# Antibody Fv variants against ribosomal protein bL21

The target is large ribosomal subunit protein bL21: MNKQAVIVTGGKQYLVEEKQILVVDRLNGKEKDEIKFEQVLLKTKGEDLELGAPFLDKAMVTAKILKQDQGEKIRVARFKAKSKYRKVTGHRTQLTQIEILKIV

The starting Fv, numbered sequentially along each chain: VH: QVQLVQSGAEVKKPGASVKVSCKAFGYTLPFYIDHWVRQAPGQGLEWVGWIFAAIRRTRYAQKFQGRVTMTRDTSISTAYMELSRLRSDDTAVYYCARIELSEYKGIYSWGQGTMVTVSS VL: DIQMTQSPSSVSASVGDRVTIACQASQYIEGYVNWYQQRPGKAPQLLIYKATNLESGVPSRFSGSGSGTDFTLTINSLQPEDFATYYCQQDYKSSSTFGGGTKLEIK

All structures and outcomes here are computed predictions, with no binding measured.

Round 1. VH Pro30, in CDR-H1, rests against target Gln13. What does VH p.Pro30Tyr do? The swap is predicted to be neutral, and the starting design stays. Tyrosine meets the same glutamine and finds no other partner, which suggests that a larger ring has little to add here.

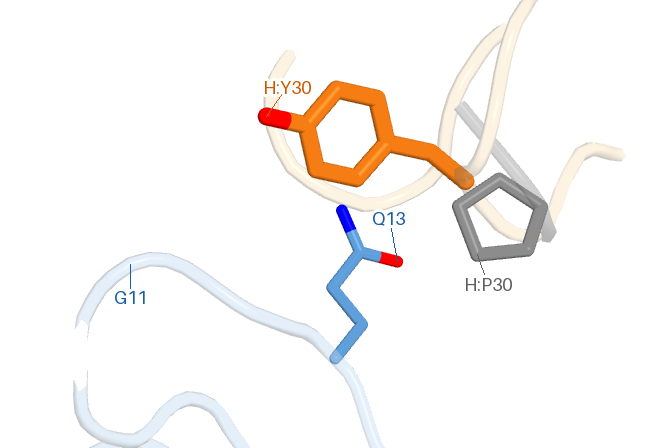
VH p.Pro30Tyr near target Gly11 and Gln13, with the old side chain in gray, the new one in orange and target residues in blue. These views use one predicted model apiece and draw its polar contacts as dashes; a bond that most other predictions lack is treated as absent in the text.

Round 2. VH Trp50, in CDR-H2, lies against target Leu49. How does VH p.Trp50Thr fare? Computed binding goes up, and this becomes the best design so far. Threonine makes no lasting target contact, but its neighbors rearrange. VH Ile55 trades target Leu15 for Leu42 and Leu49, VH Arg57 reaches target Thr44, and VH Phe52 leaves target Leu42. Removing the bulky indole may let the loop settle more comfortably on the hydrophobic strands.

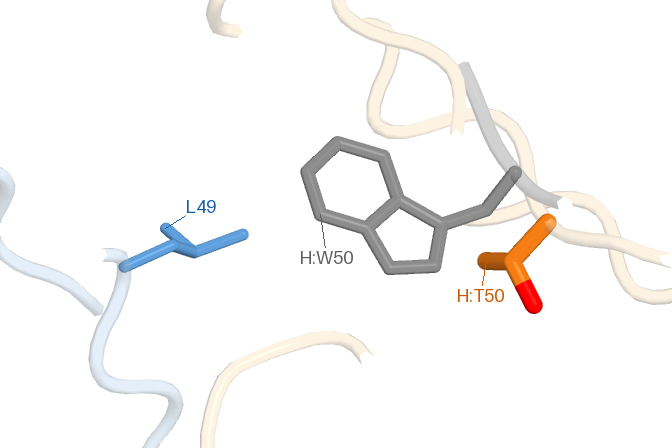
VH p.Trp50Thr beside target Leu49.

Round 3. VH Ala54 only grazes target Val6 and Leu15. What follows from removing its methyl group with VH p.Ala54Gly? Predicted affinity falls. Glycine still brushes target Leu15, but VH Ile55 and Arg57 lose target Leu49 and Thr44, respectively, and CDR-H3 contacts shift. Glycine's extra backbone freedom may unsettle CDR-H2.

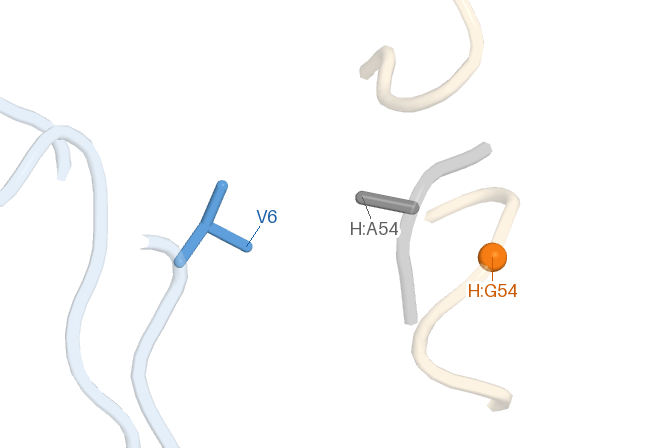
VH p.Ala54Gly beside target Val6.

Round 4. VH Leu101, in CDR-H3, nestles against target Val6 and Leu41. What is the effect of VH p.Leu101Trp? The variant underperforms badly in silico. Tryptophan touches target Leu41, Leu51, Gly52 and Pro54 and forms backbone-mediated hydrogen bonds with Gln13 and Gly52. However, it leaves target Val6, and VH Phe31 no longer packs against target Gln13 or Leu15. The ring probably fits only by disturbing its surroundings, a cost that its new contacts do not repay.

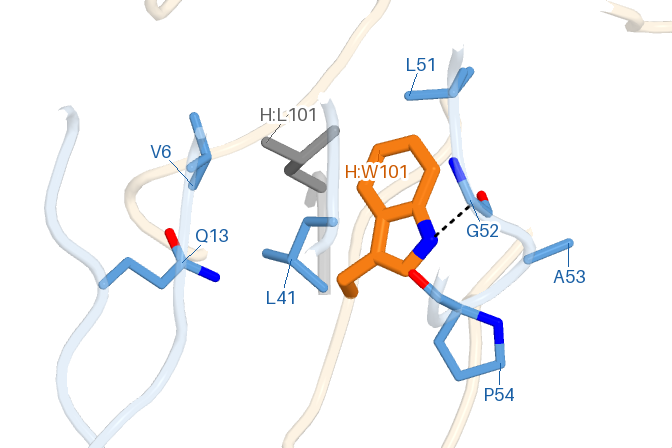
VH p.Leu101Trp among target Val6, Gln13, Leu41, Leu51, Gly52 and Pro54.

Round 5. VH Ser102 hydrogen-bonds to target Gln13 and touches Leu41. How does the design respond to VH p.Ser102Phe? Computed binding goes down sharply. Phenylalanine cannot form that bond and merely skims target Gln13, Leu41 and Pro54. VH Leu101 also loses target Val6, and VH Ile55 loses target Leu49, so the ring likely crowds a spot suited to a small residue.

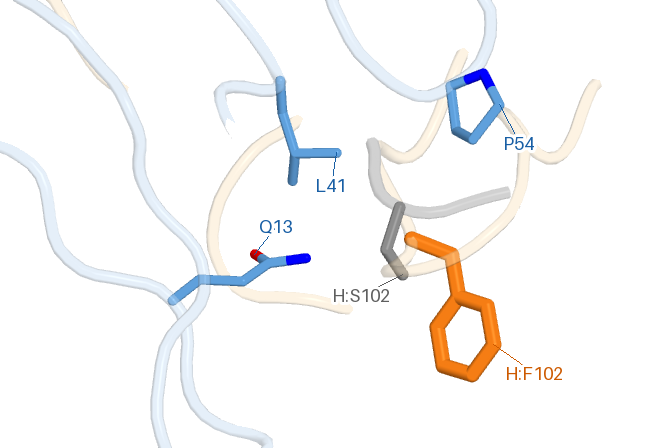
VH p.Ser102Phe with target Gln13, Leu41 and Pro54.

Round 6. What if the same serine, with its contacts to target Gln13 and Leu41, gives way to a hydroxyl-bearing ring in VH p.Ser102Tyr? The swap is predicted to be deleterious. Tyrosine sits against target Val8 and Leu41 without bonding to Gln13, and the salt bridge from VL Lys50 to target Asp57 disappears. Both aromatic swaps point to size as the likely problem.

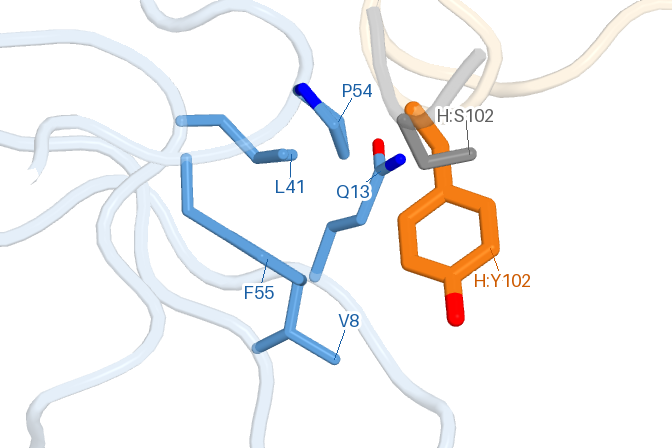
VH p.Ser102Tyr with target Val8, Gln13, Leu41, Pro54 and Phe55.

Round 7. VL Tyr32, in CDR-L1, makes glancing contact with target Leu51 and Leu56. Where does VL p.Tyr32Thr leave the design? Predicted affinity holds about level, and the swap is not kept. Threonine has no stable target partner, so the ring seems to contribute little in this pose. The hydrogen bond from VH Ser102 to target Gln13 also goes, suggesting that its loss alone does not explain rounds 5 and 6.

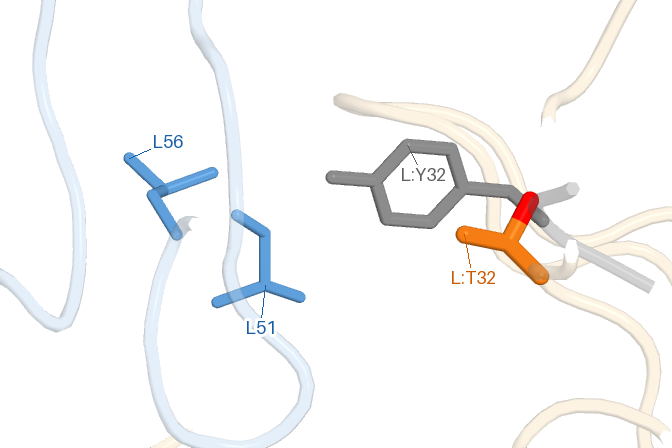
VL p.Tyr32Thr near target Leu51 and Leu56.

Round 8. VH Tyr104 leans on target Leu51. What comes of exchanging one aromatic for another in VH p.Tyr104Trp? Predicted affinity falls steeply. Tryptophan keeps target Leu51 and adds Ala53, so the contacts do not explain the drop. One possibility is that the larger ring strains CDR-H3.

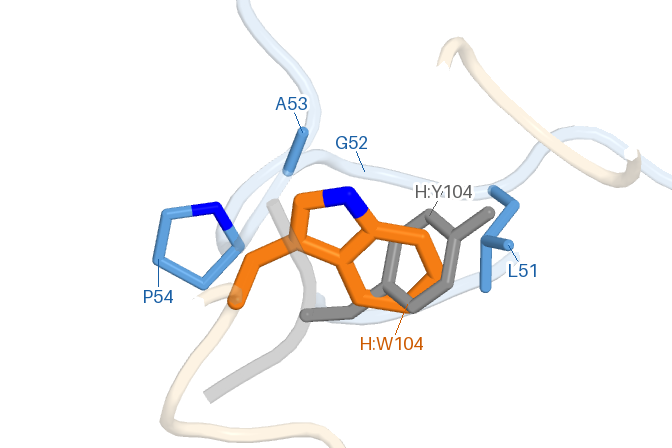
VH p.Tyr104Trp alongside target Leu51, Gly52, Ala53 and Pro54.

Round 9. VH p.Leu101Asp places an acid where leucine meets target Val6 and Leu41. What happens? The swap is predicted to be strongly deleterious. The variant cannot be placed reliably on the target, so its contacts are unknown. A carboxylate among these nonpolar side chains would presumably shed its water without finding a compensating partner.

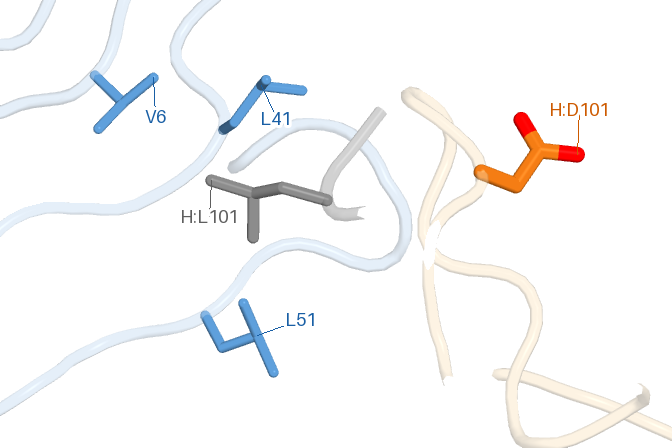
VH p.Leu101Asp, with the variant superimposed on the earlier design's pose, near target Val6, Leu41 and Leu51.

Round 10. In the best design so far, VH Phe52 contacts target Leu49. How does VH p.Phe52Ile compare? It underperforms in silico. Isoleucine still reaches that leucine, but VH Arg59 loses its hydrogen bond to the target Glu47 backbone, and VH Tyr104 comes off target Leu51. The flat ring may support neighboring residues in a way that a branched chain cannot.

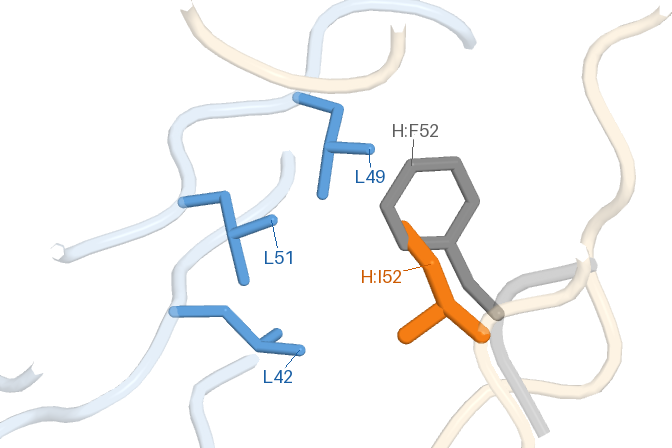
VH p.Phe52Ile with target Leu42, Leu49 and Leu51.

Round 11. VL Lys50, in CDR-L2, forms a salt bridge with target Asp57. What is the result of VL p.Lys50Leu? Computed binding goes down. Leucine settles against target Ala53, and this small nonpolar contact apparently does not make up for the lost charge pair.

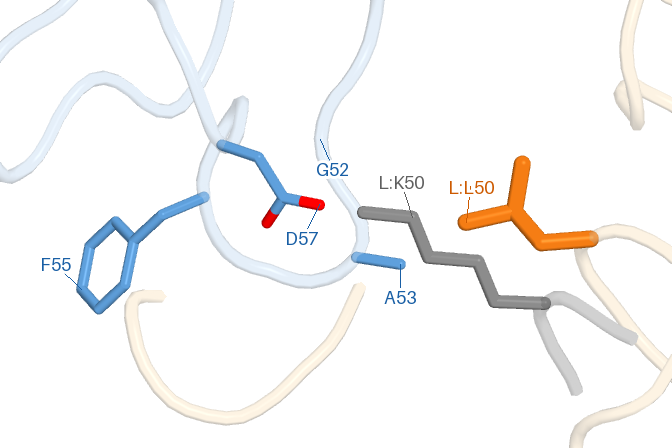
VL p.Lys50Leu near target Gly52, Ala53, Phe55 and Asp57.

Round 12. VH Arg57 lies along target Thr44 and hydrogen-bonds to the Gly46 backbone. What does VH p.Arg57Leu bring? Predicted affinity falls. Leucine contacts target Leu49 instead, and VH Phe52 gains target Leu51. This target loop probably prefers a long side chain that can donate a hydrogen bond to its backbone, which leucine cannot do.

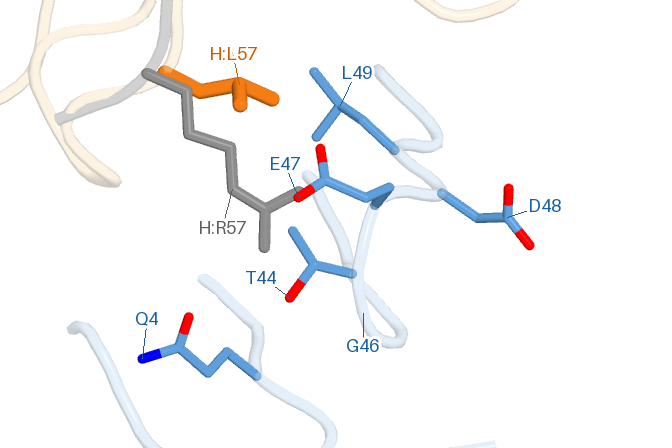
VH p.Arg57Leu with target Thr44, Gly46, Glu47, Asp48 and Leu49.

Round 13. VL Lys93, in CDR-L3, only just reaches target Leu49 and Glu50. How does VL p.Lys93Trp turn out? The variant underperforms by a wide margin in silico. Tryptophan makes the same faint contacts, which leaves the result unexplained. Target Glu47, Asp48 and Glu50 form an acidic stretch, however, so lysine's positive charge may matter even without close packing.

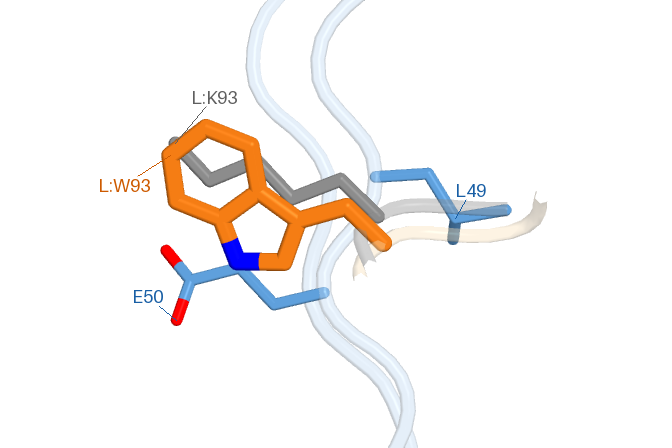
VL p.Lys93Trp beside target Leu49 and Glu50.

Round 14. VH p.Leu101Val shortens the side chain facing target Val6 and Leu41 while keeping it aliphatic. What is the outcome? Computed binding goes down a long way. Valine touches target Leu41, Leu42 and Leu51 but misses Val6, and VH Ser102 loses target Gln13 and Leu41. Taken with the tryptophan and aspartate results, this suggests that the site needs leucine's reach and shape as well as its hydrophobicity.

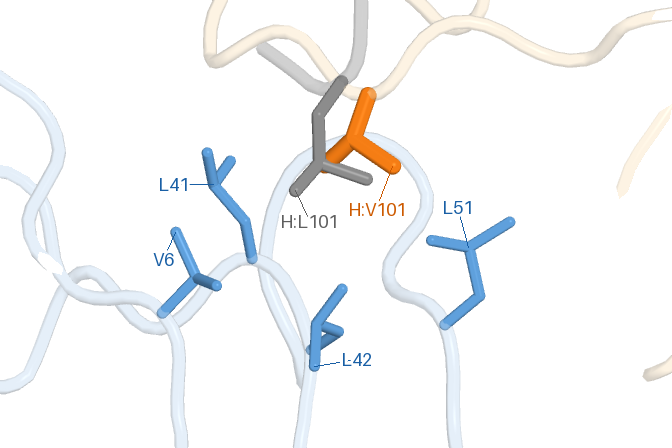
VH p.Leu101Val among target Val6, Leu41, Leu42 and Leu51.

Round 15. VH Gly106, in CDR-H3, has no persistent contact with the target. What does VH p.Gly106Pro do? Predicted affinity rises, and the swap joins VH Thr50 in the best design so far. Proline rests on target Ala53. Elsewhere, VH Pro30 gains target Gln13, VH Ile33 moves from target Leu51 to Leu42, VH Phe52 regains target Leu42, and VH Ile55 leaves target Leu42 and Leu49. The benefit may come from the new contact, a stiffer loop or the wider repacking.

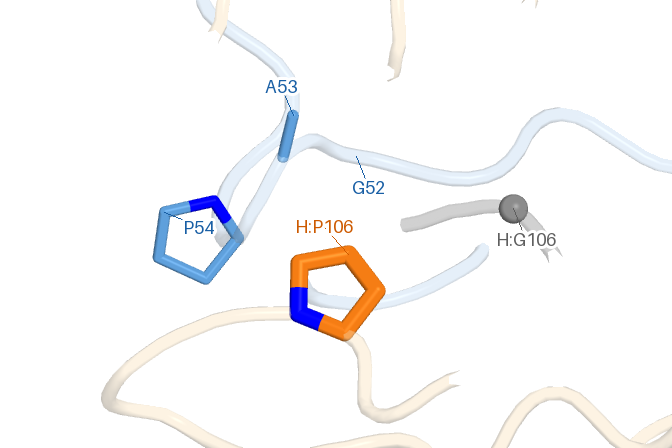
VH p.Gly106Pro, with the previous binder superimposed on the new pose, near target Gly52, Ala53 and Pro54.

Round 16. VH Ile99 now presses against target Leu51. What is the effect of VH p.Ile99Val? The swap is predicted to be neutral, and isoleucine stays. Valine only brushes that leucine, and VH Arg57 loses its hydrogen bond to the target Gly46 backbone. Neither interaction seems decisive in this design.

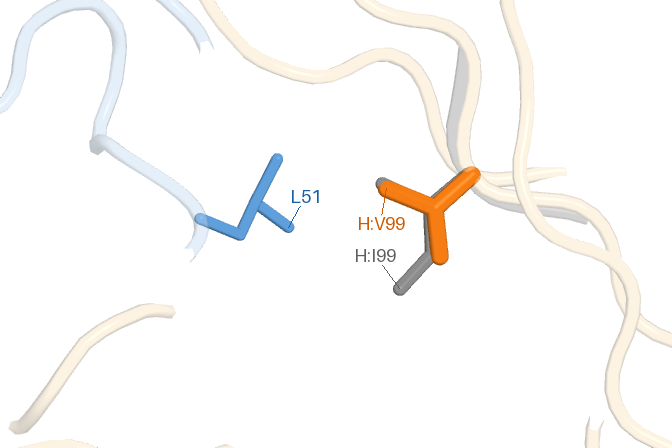
VH p.Ile99Val beside target Leu51.

Round 17. VH Glu103 sits against target Val8 and Phe55. How does VH p.Glu103Ile fare? Computed binding is essentially unchanged, and glutamate stays. Isoleucine keeps both partners, while VH Ile55 gains target Thr44 and VH Arg59 forms a salt bridge with target Glu47. The nonpolar stem of glutamate may already provide the packing that this spot needs.

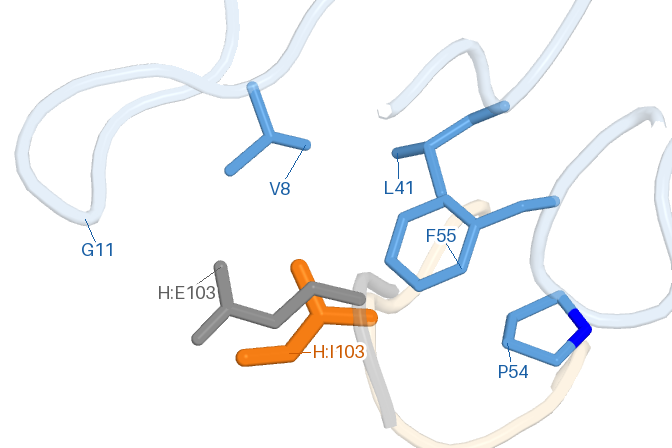
VH p.Glu103Ile with target Val8, Gly11, Leu41, Pro54 and Phe55.

The best design overall carries VH p.Trp50Thr + p.Gly106Pro. It far outperforms the start in silico, and its interface is predicted with confidence.

Its sequence: VH: QVQLVQSGAEVKKPGASVKVSCKAFGYTLPFYIDHWVRQAPGQGLEWVGTIFAAIRRTRYAQKFQGRVTMTRDTSISTAYMELSRLRSDDTAVYYCARIELSEYKPIYSWGQGTMVTVSS VL: DIQMTQSPSSVSASVGDRVTIACQASQYIEGYVNWYQQRPGKAPQLLIYKATNLESGVPSRFSGSGSGTDFTLTINSLQPEDFATYYCQQDYKSSSTFGGGTKLEIK

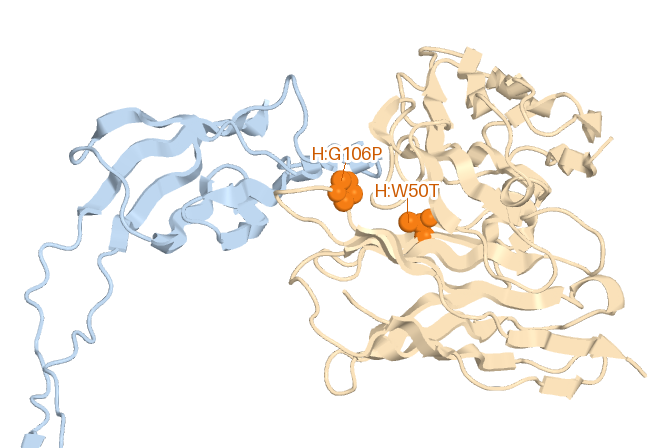
The whole final complex, with the target in pale blue, the binder in pale orange and the changed side chains, VH Thr50 and Pro106, as orange spheres.

The predictions favor a binder that covers the target's hydrophobic strands with closely fitted side chains. Leucine at VH 101 is central, meeting target Val6, Leu41, Leu42 and Leu51 in the final model. Around it, VH Phe31 covers target Val6, Gln13, Tyr14 and Leu15, while VH 52, on target Leu42 and Leu49, favors phenylalanine over isoleucine. The models also prefer residues that probably shape the loops: threonine over tryptophan at VH 50, alanine over glycine at VH 54, and proline at VH 106 against target Ala53.

Near the target's acidic loops, the predictions favor long, positively charged side chains. In the final model, VH Arg57 hydrogen-bonds to the target Gly46 backbone, and VH Arg59 and VL Lys93 pair with target Asp48. Lysine is also preferred to leucine at VL 50.

VH 30, 99 and 103 and VL 32 each tolerate the one swap tried. The predictions argue against making VH 101 larger, shorter or acidic, placing an aromatic ring at VH 102, enlarging VH Tyr104 to tryptophan, or trading VH Arg57, VL Lys50 or VL Lys93 for hydrophobic residues.